Q: Which surface of the target, a molybdenum cofactor guanylyltransferase from Desulfobulbaceae, does this 89-residue minibinder cover?

The target sequence is MDGVPVWGCVLIGGKSRRMGRAKHLLEQDGITWIERTVCLLETMVEQVVIAGAGELPRSLSSIPRVDDVPGIGGPLAGILAVFRRYPQVSWLITACDQPEISPAALCWLLEQRQPGVMAILPSLAADGRLEPLFAYYDQQCHHLLETMAAKRAFRLSGLRTEAGVITPQPPLRLQCCWRNVNTPQELAQNRGDQSSHEQGRDQAYGMCPSQGASGLPADGV

The starting binder is MDKLERLLDNLTHIGLYEYAHDVLIEYRKVKNRSDDEEALEEADELIDEHKRLMRELAKYWNDERARREVIRKLRRWLRRFERFLRRNR

Folding the sequences together gives this model.
């Protein structure tokens, strides 16, 4: 567990469409949601992989891709694909549904790791909803995912009952980072509402010793 | 690019990752819109140089004198990056 590198995965494709467009290609401030997410992961991890079918911006043409595992429904298809292709690493799994993802949220996730933890699926305070697509999956989780596939139990929330899967609540100040956003207009409204919050939230807190493509420390040391 | 310089002026550990994220965003914008092979190569070289400086900053984060020296190098790098961005709008 310790010493296993953490990589990042962005899931694309599937059924998630908004306004007749693939959600990951929606833009804010001249950049697509997927590009923003990839850049953020690159500050924390050494390698990012994109899983699933779909068009990508040209700027991401050099990012490794994996195809979904055939015959598996939902996001498990992409998650299992990266575990099978790169079995020696642990994963930060993201989808482009949370464009407000932040370094503080990723650091918080990585800080929840302990020996024996198989996955960290955040539980949101208001309704207890799990976010398995903005979450951490330890290398050791691979066997649970294979068992799910073999049983055709494709709902990731089913992992909640497995030994070693924890569902901690993020602190209230970070829960906005897990907010699902459907349109660029919603994102613009949210940023207007939250910009004063984020400017005033700079606290000496939870130092994350990560090193990624930015050269900052990434986990796995 | 006054925003990037202000982030460097008021660094916390989390603020540094926010700065790095914004740098990578500007890099990806150039990679997405440019067909100029020399500009694309220059962008990659600038980002590689930035990564080395950021590793150095992380290494010396708790050494105030060394950290300030690396931040000085980052400010010089940032001015070069800003000039590059202006040439490639």
């Amino acid at each position: 567990m310790d010493g296993v590198p953490v990589w990042g995965c962005v899931l694309i494709g599937g059924k998630s469409r908004r306004m007749g467009r693939a959600k990951h290609l929606l833009e804010q401030d001249g950049i697509t949601w997927i590009e923003r997410t990839v850049c953020l992961l690159e500050t924390m991890v050494e390698q990012v992989v994109i899983a699933g079918a779909g068009e990508l911006p040209r700027s991401l043409s050099s990012i490794p891709r994996v195809d979904d595992v055939p015959g598996i429904g939902g996001p498990l298809a992409g998650i299992l694909a990266v575990f099978r292709r790169y079995p020696q690493v642990s994963w930060l799994i993201t989808a482009c549904d949370q464009p407000e993802i932040s370094p503080a949220a990723l650091c918080w996730l990585l800080e929840q790791r302990q020996p024996g933890v198989m996955a960290i699926l955040p539980s949101l305070a208001a309704d207890g909803r799990l976010e398995p697509l903005f979450a951490y999956y330890d290398q050791q989780c691979h066997h649970l995912l294979e068992t799910m596939a073999a049983k055709r139990a494709f709902r990731l929330s089913g992992l909640r009952t497995e030994a070693g899967v924890i569902t901690p609540q993020p602190p209230l100040r970070l829960q906005c980072c897990w907010r699902n956003v459907n349109t660029p207009q919603e994102l613009a409204q949210n940023r207007g509402d939250q910009s004063s919050h984020e400017q005033g939230r700079d606290q000496a807190y939870g130092m994350c010793p990560s090193q990624g493509a930015s050269g900052l420390p990434a986990d796995g040391v | 690019m006054d925003k990037l310089e202000r982030l460097l002026d008021n660094l916390t550990h989390i603020g540094l990752y926010e700065y790095a994220h914004d740098v990578l965003i500007e890099y990806r914008k150039v990679k997405n819109r440019s067909d100029d092979e020399e500009a694309l190569e220059e962008a990659d070289e600038l980002i590689d140089e930035h990564k080395r400086l950021m590793r150095e900053l992380a290494k010396y984060w708790n050494d105030e004198r060394a950290r300030r020296e690396v931040i000085r190098k980052l400010r010089r790098w940032l001015r070069r990056f800003e000039r590059f961005l202006r040439r490639n709008r």

A: It covers a patch of helices and neighbouring loops, mainly with its second helix, helped by its third. All structures and outcomes here are computed, and no experiment supports them.

Q: What happens with I25Y/M54T? Binder Ile25 starts against target Ile31 and Cys39, and Met54 against the target's Ser214 to Leu216.

A: The modelled interface deteriorates sharply, so the start remains the working design. Tyr25 keeps Ile31 and hydrogen-bonds to the target's Asp29 backbone, but Thr54 has no steady partner. The binder shifts, and its His21 loses its backbone hydrogen bonds. Either the bulkier ring or the shorter threonine could be responsible.

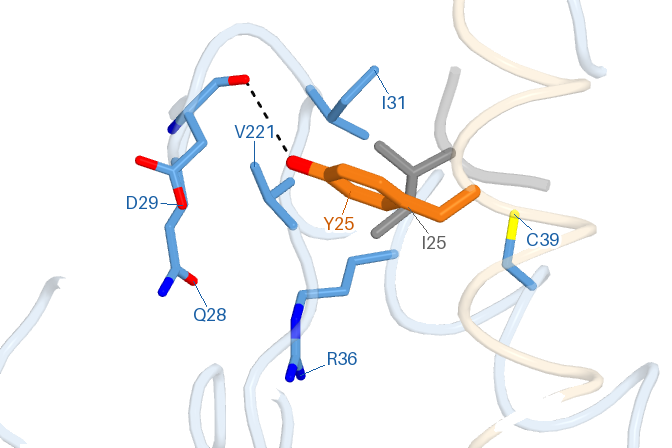
I25Y is shown near target Asp29, Ile31 and Cys39, with the old side chain gray, the new one orange and target residues blue. Each close-up shows one of several predicted models, with close polar atoms joined by dashes; only those that persist from model to model count as bonds in the text.

Q: And I14E/H21Y/H50Y? Ile14 touches target Ala104 and Cys107, His21 meets Arg36, Cys39 and Leu40, and His50 has no steady contact.

A: It scores about level and is not kept. Tyr21 trades hydrogen bonds for contact with target Pro103, while Glu14 only grazes Ala104 and Asp202, and Tyr50 stays free. A gain and a loss may cancel.

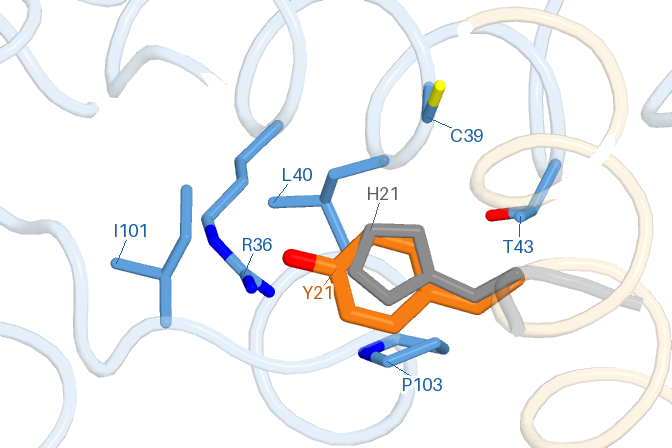
H21Y is shown with target Cys39, Leu40 and Pro103.

Q: What about Y17L/R28Q? Tyr17 lies against target Thr43, Met44, Pro103 and Leu216, and Arg28 forms a salt bridge with Glu42.

A: Predicted binding hardly changes, and the working design stays. Leu17 retains Met44 and Pro103, while Gln28 hydrogen-bonds to target Glu35 and Ser59, perhaps making up for the salt bridge.

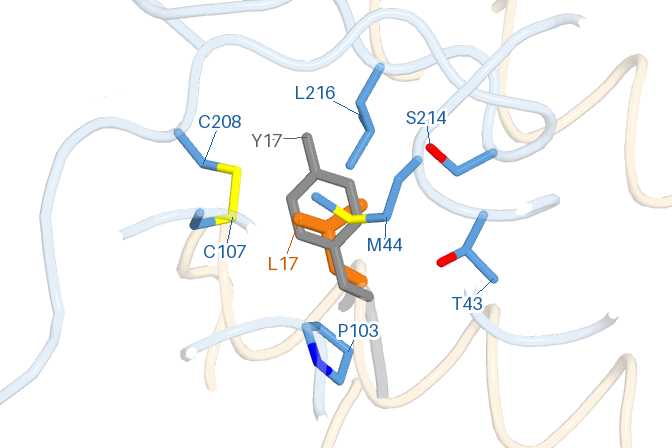
Y17L appears beside target Thr43, Met44 and Pro103.

Q: How does L24A/D35L/R55L fare? Leu24 touches target Cys39, Asp35 pairs with Arg58, and Arg55 rests on Gly215.

A: This variant is far less likely to bind, by the model, and is dropped. Ala24 still reaches Cys39, but neither new leucine finds a partner, and binder Arg28 loses packing against target Ser59 and Leu60. The missing salt bridge and smaller side chain at 24 are both plausible causes.

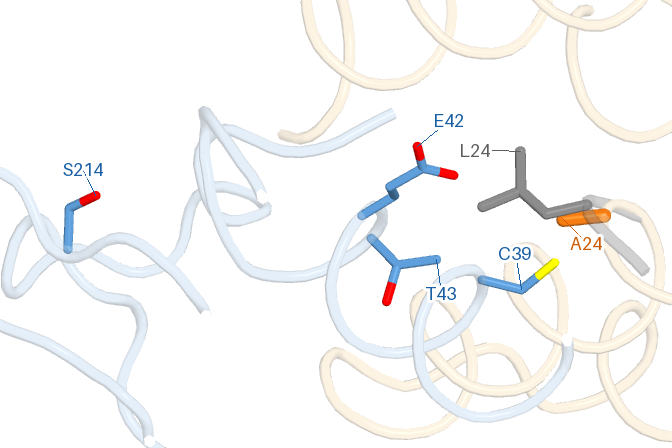
L24A is drawn with target Cys39, Glu42 and Thr43.

Q: What follows from H13R/H21M? His13 touches target Met207, and His21 hydrogen-bonds to the backbones of Arg36 and Leu40.

A: The pair is predicted to strengthen binding and enters the working design. Arg13 keeps Met207, while Met21 settles against target Arg36, Cys39 and Leu40. A flexible, nonpolar side chain may suit this patch better than histidine, though neither mutation is tested alone.

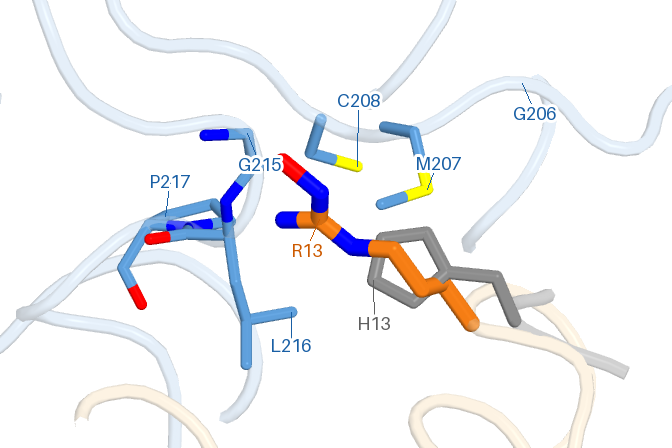
H13R is shown near target Met207, Leu216 and Pro217.

Q: And R13P/M21R/N32E? Arg13 and Met21 have the contacts just described, and Asn32 hydrogen-bonds to target Glu35 and the Ser59 backbone.

A: It scores much the same and is set aside. The binder sits differently, with Pro13 against target Met44, Pro103 and Gly206, Arg21 scarcely engaged, and Glu32 near the like charge of target Glu27. These contacts do not explain the level result.

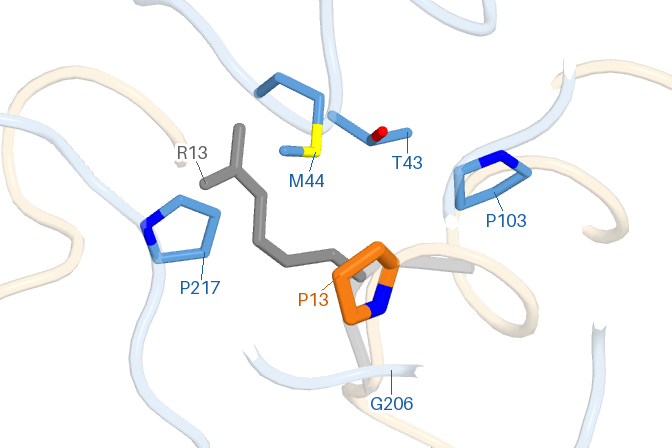
R13P is shown near target Met44, Pro103 and Gly206, with the old binder laid onto the new pose.

Q: What does L11N/M54R do? Leu11 has no steady partner, and Met54 now touches target Val221.

A: The modelled interface improves, and both mutations carry forward. Asn11 stays free, while Arg54 lies against target Thr43 and hydrogen-bonds to its backbone. As the binder shifts, its Arg55 pairs with target Glu46 and its Met21 reaches Pro103. Position 54 looks the likelier contributor, but is not isolated.

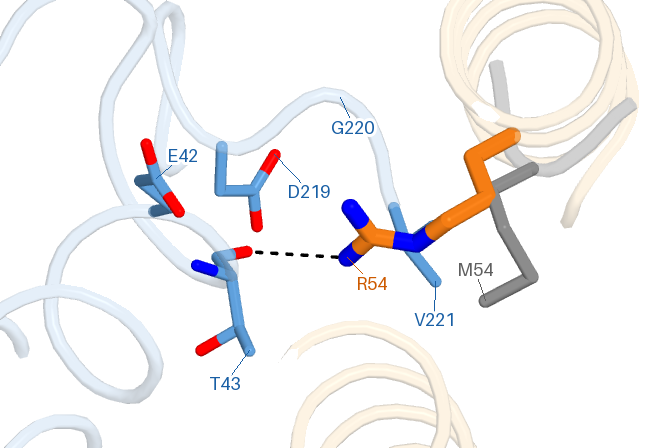
M54R appears with target Glu42, Thr43 and Val221.

Q: How about I25W/R28S? Ile25 touches target Ile31 and Cys39, while Arg28 spans Cys39, Glu42, Ser59 and Leu60.

A: The change is expected to reduce affinity and is discarded. Trp25 keeps its partners and adds target Arg36, but Ser28 only brushes the surface. Serine is probably too short to replace the lost polar bonds as glutamine might, and tryptophan's bulk may also contribute.

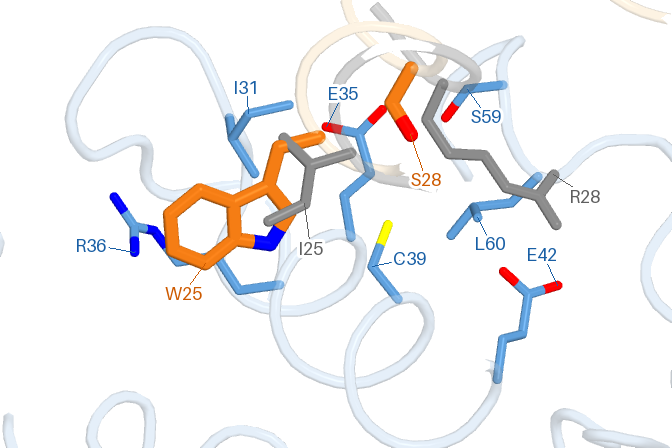
R28S and I25W are drawn with target Ile31, Cys39, Glu42 and Ser59.

Q: What of N32H/A58I? Asn32 hydrogen-bonds to target Glu35, Arg58 and Ser59, and Ala58 grazes Val221.

A: Binding is about as likely as before, by the model, so neither is kept. His32 retains a bond to Glu35 and leans on target Ile31, while Ile58 has no steady contact. New packing may offset lost hydrogen bonds.

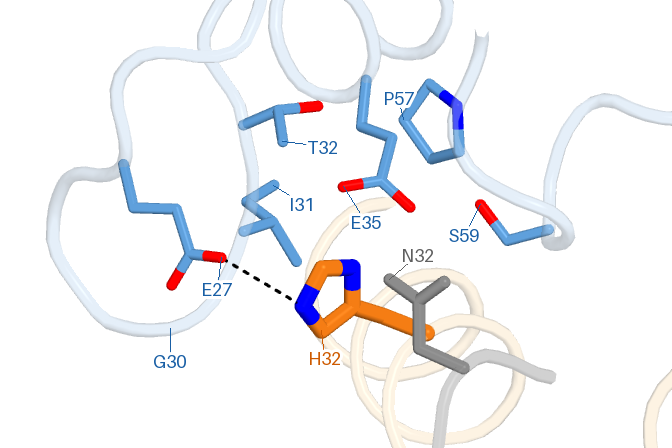
N32H is shown beside target Ile31, Glu35 and Ser59.

Q: And N10E/M21Y/N32H? Asn10 has no steady partner, Met21 touches target Arg36, Cys39, Leu40 and Pro103, and Asn32 is as before.

A: This trial scores above the working design and replaces it. Tyr21 covers target Cys39, Leu40, Thr43 and Pro103, His32 again meets Ile31 and Glu35, and Glu10 stays free. The tyrosine ring may fill this largely nonpolar patch well. However, Tyr21 and His32 each appear in an earlier level trial, so the benefit seems to depend on context.

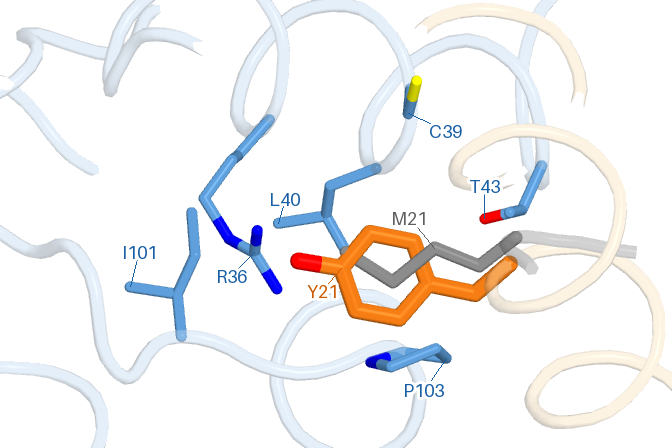
M21Y appears among target Cys39, Leu40, Thr43 and Pro103.

Q: What happens with Y21Q/R54V, which replaces that ring and the arginine bonded to the target's Thr43 backbone?

A: It is predicted to weaken binding greatly and is dropped. Gln21 keeps target Leu40 and Pro103 but loses Cys39 and Thr43, and Val54 makes no steady contact. Binder Leu24 also leaves Thr43, suggesting that the fit along this target helix loosens.

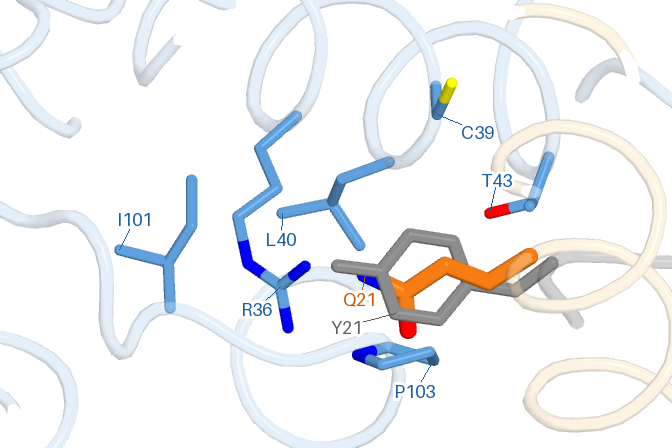
Y21Q is drawn with target Cys39, Leu40, Thr43 and Pro103.

Q: How does I25N/R28G compare? Ile25 rests on target Ile31, Arg36 and Cys39, and Arg28 still bonds to Glu42 and Ser59.

A: It scores far below the working design, which stays. Both new residues merely skim the target. Asparagine gives up nonpolar packing, while glycine removes the salt bridge and tends to destabilize helices, so each could contribute.

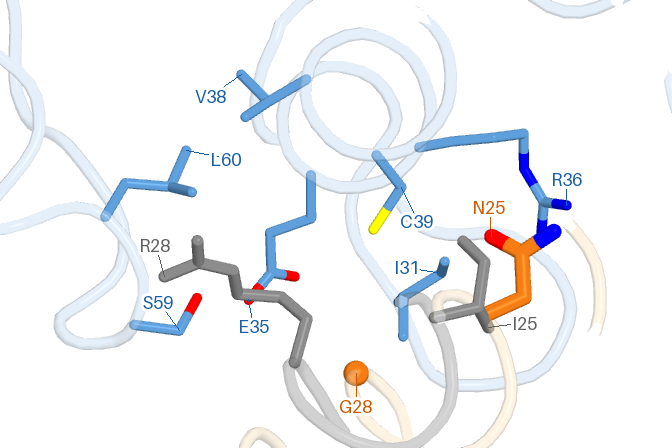
R28G and I25N are shown near target Ile31, Arg36, Cys39 and Ser59.

Q: What about G15E/Y17F/R54L? Gly15 has no steady contact, Tyr17 touches target Thr43, Met44, Pro103 and Leu216, and Arg54 bonds to Thr43.

A: The modelled interface deteriorates, and nothing carries forward. Phe17 keeps Thr43 and Met44 but exchanges Pro103 and Leu216 for target Cys107. Neither Glu15 nor Leu54 engages. The altered ring contacts or reduced hold on Thr43 may matter.

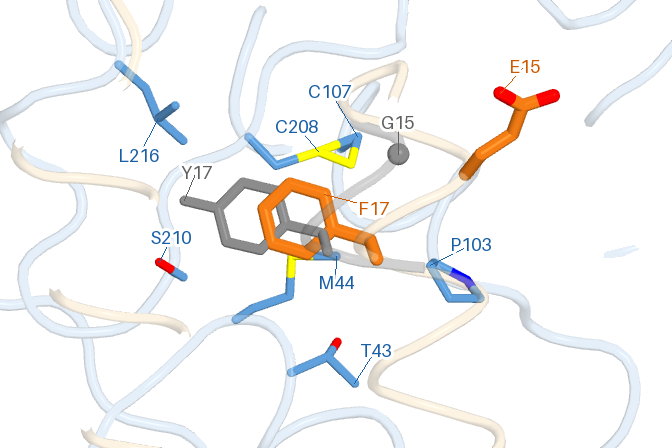
Y17F and G15E appear with target Thr43, Met44, Pro103 and Cys107.

Q: And L7Q/R54M/A58W? Leu7 grazes target Arg201, Arg54 has its bond to Thr43, and Ala58 now lacks a partner.

A: Expected affinity is essentially unchanged, as is the working design. Gln7 and Met54 make no steady contact, and Trp58 brushes target Val221. Binder Lys51 gains a salt bridge with target Glu42, possibly compensating, so the Arg54 bond seems dispensable here.

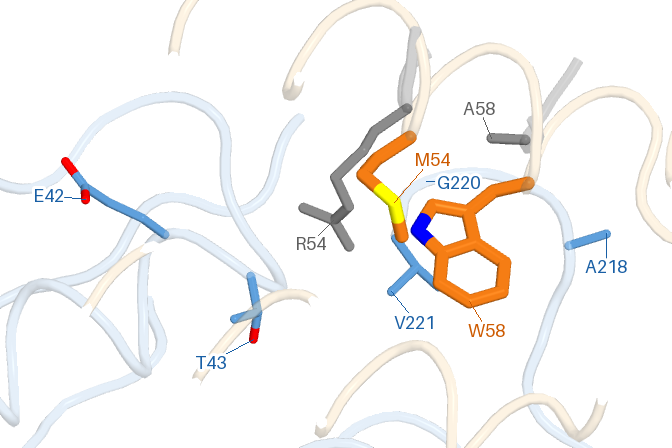
A58W and R54M are drawn near target Glu42, Thr43 and Val221.

Q: What comes of R13W/E18R/A20G? Arg13 touches target Leu216 and Val221 and bonds to the Pro217 backbone, Glu18 meets Pro103, and Ala20 grazes Thr43.

A: By the model, this variant is less likely to bind, and it is not retained. Trp13 contacts target Cys208 instead, Arg18 and Gly20 make only glancing contact, and binder Arg54 loses its hydrogen bond. Lost backbone bonds or a more flexible helix could account for it.

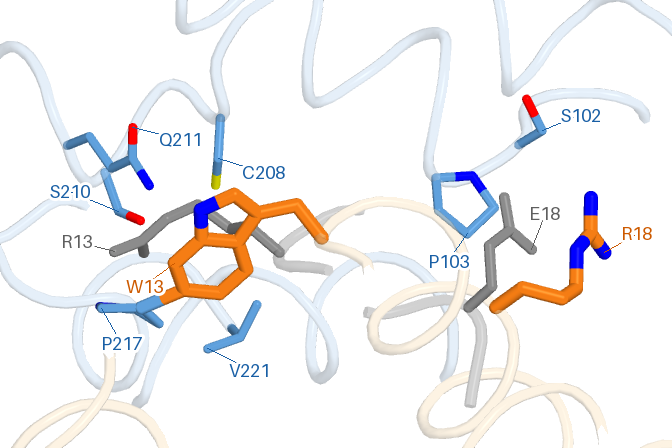
R13W and E18R are shown with target Pro103, Cys208 and Pro217.

Q: How about R6Y/E10K? Both positions lie in the binder's first helix, without steady target contacts.

A: The trial scores on a par with the working design, which stands. Neither new residue engages the target, which probably explains why even a charge reversal matters little.

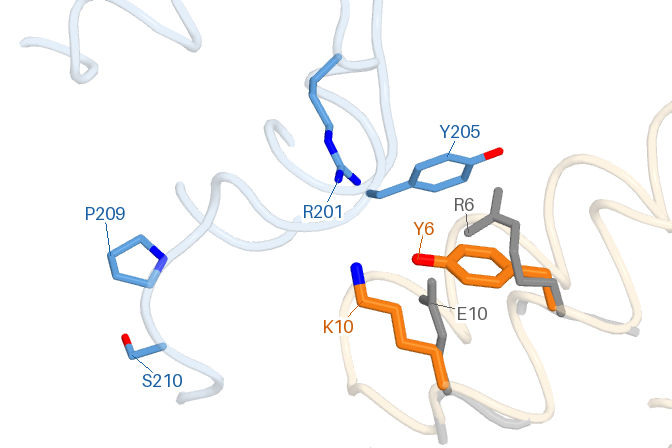
E10K and R6Y appear with target Arg201 and Tyr205.

Q: And I14F/L24Y/K31L? Ile14 touches target Ala104 and Cys107, Leu24 meets Cys39, Glu42 and Thr43, and Lys31 rests on Ser59.

A: These mutations are predicted to weaken binding and are left out. Phe14 loses Cys107 and reaches target Tyr205 and Gly206, while Tyr24 and Leu31 keep the same partners. Binder Arg13 loses target Leu216, and Arg28 loses Glu35, hinting that the larger rings disturb the fit elsewhere.

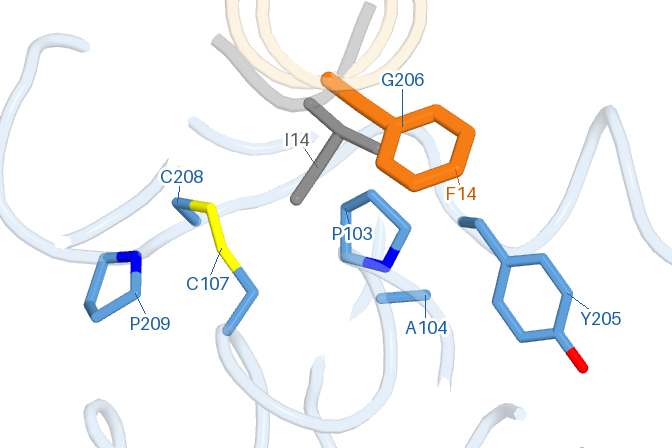
I14F is drawn beside target Ala104, Cys107, Tyr205 and Gly206.

Q: Which design is best overall?

A: The one carrying N10E/L11N/H13R/H21Y/N32H/M54R, which scores far above the start and has a confidently predicted interface.

Its sequence is MDKLERLLDENTRIGLYEYAYDVLIEYRKVKHRSDDEEALEEADELIDEHKRLRRELAKYWNDERARREVIRKLRRWLRRFERFLRRNR

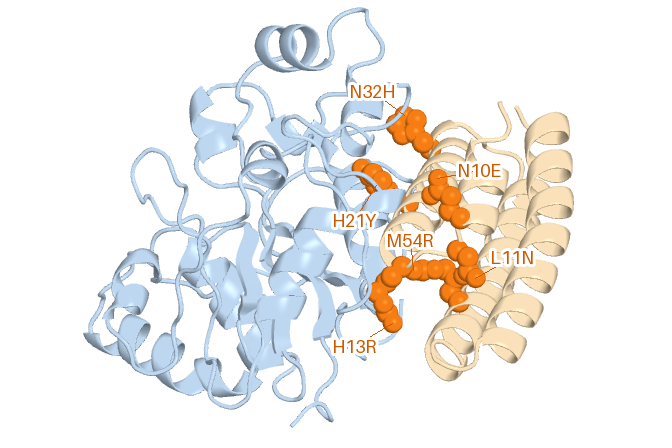
The whole final complex is shown with the target pale blue, the binder pale orange and side chains that differ from the start as orange spheres.

Q: What does this target want from a binder?

A: The predictions favor a helix that lays nonpolar side chains across the target's Cys39, Leu40, Thr43 and Pro103, though grouped mutations make each preference an inference. On the binder, that means tyrosine at 21, with methionine a workable alternative, tyrosine or perhaps leucine at 17, and aliphatic residues at 14, 24 and 25.

Around this core they favor polar side chains. Binder Arg28 pairs with target Glu42, although glutamine seems tolerated there, Asp35 pairs with target Arg58, and Arg55 with target Glu46. Binder His32 bonds to target Glu35, while Arg13 and the more replaceable Arg54 reach the target's backbone.

The predictions disfavor combinations that shrink binder position 28 to serine or glycine, put glutamine at 21 or asparagine at 25, remove the charges at 35 and 55, or place large rings at 13, 14, 24 or 25.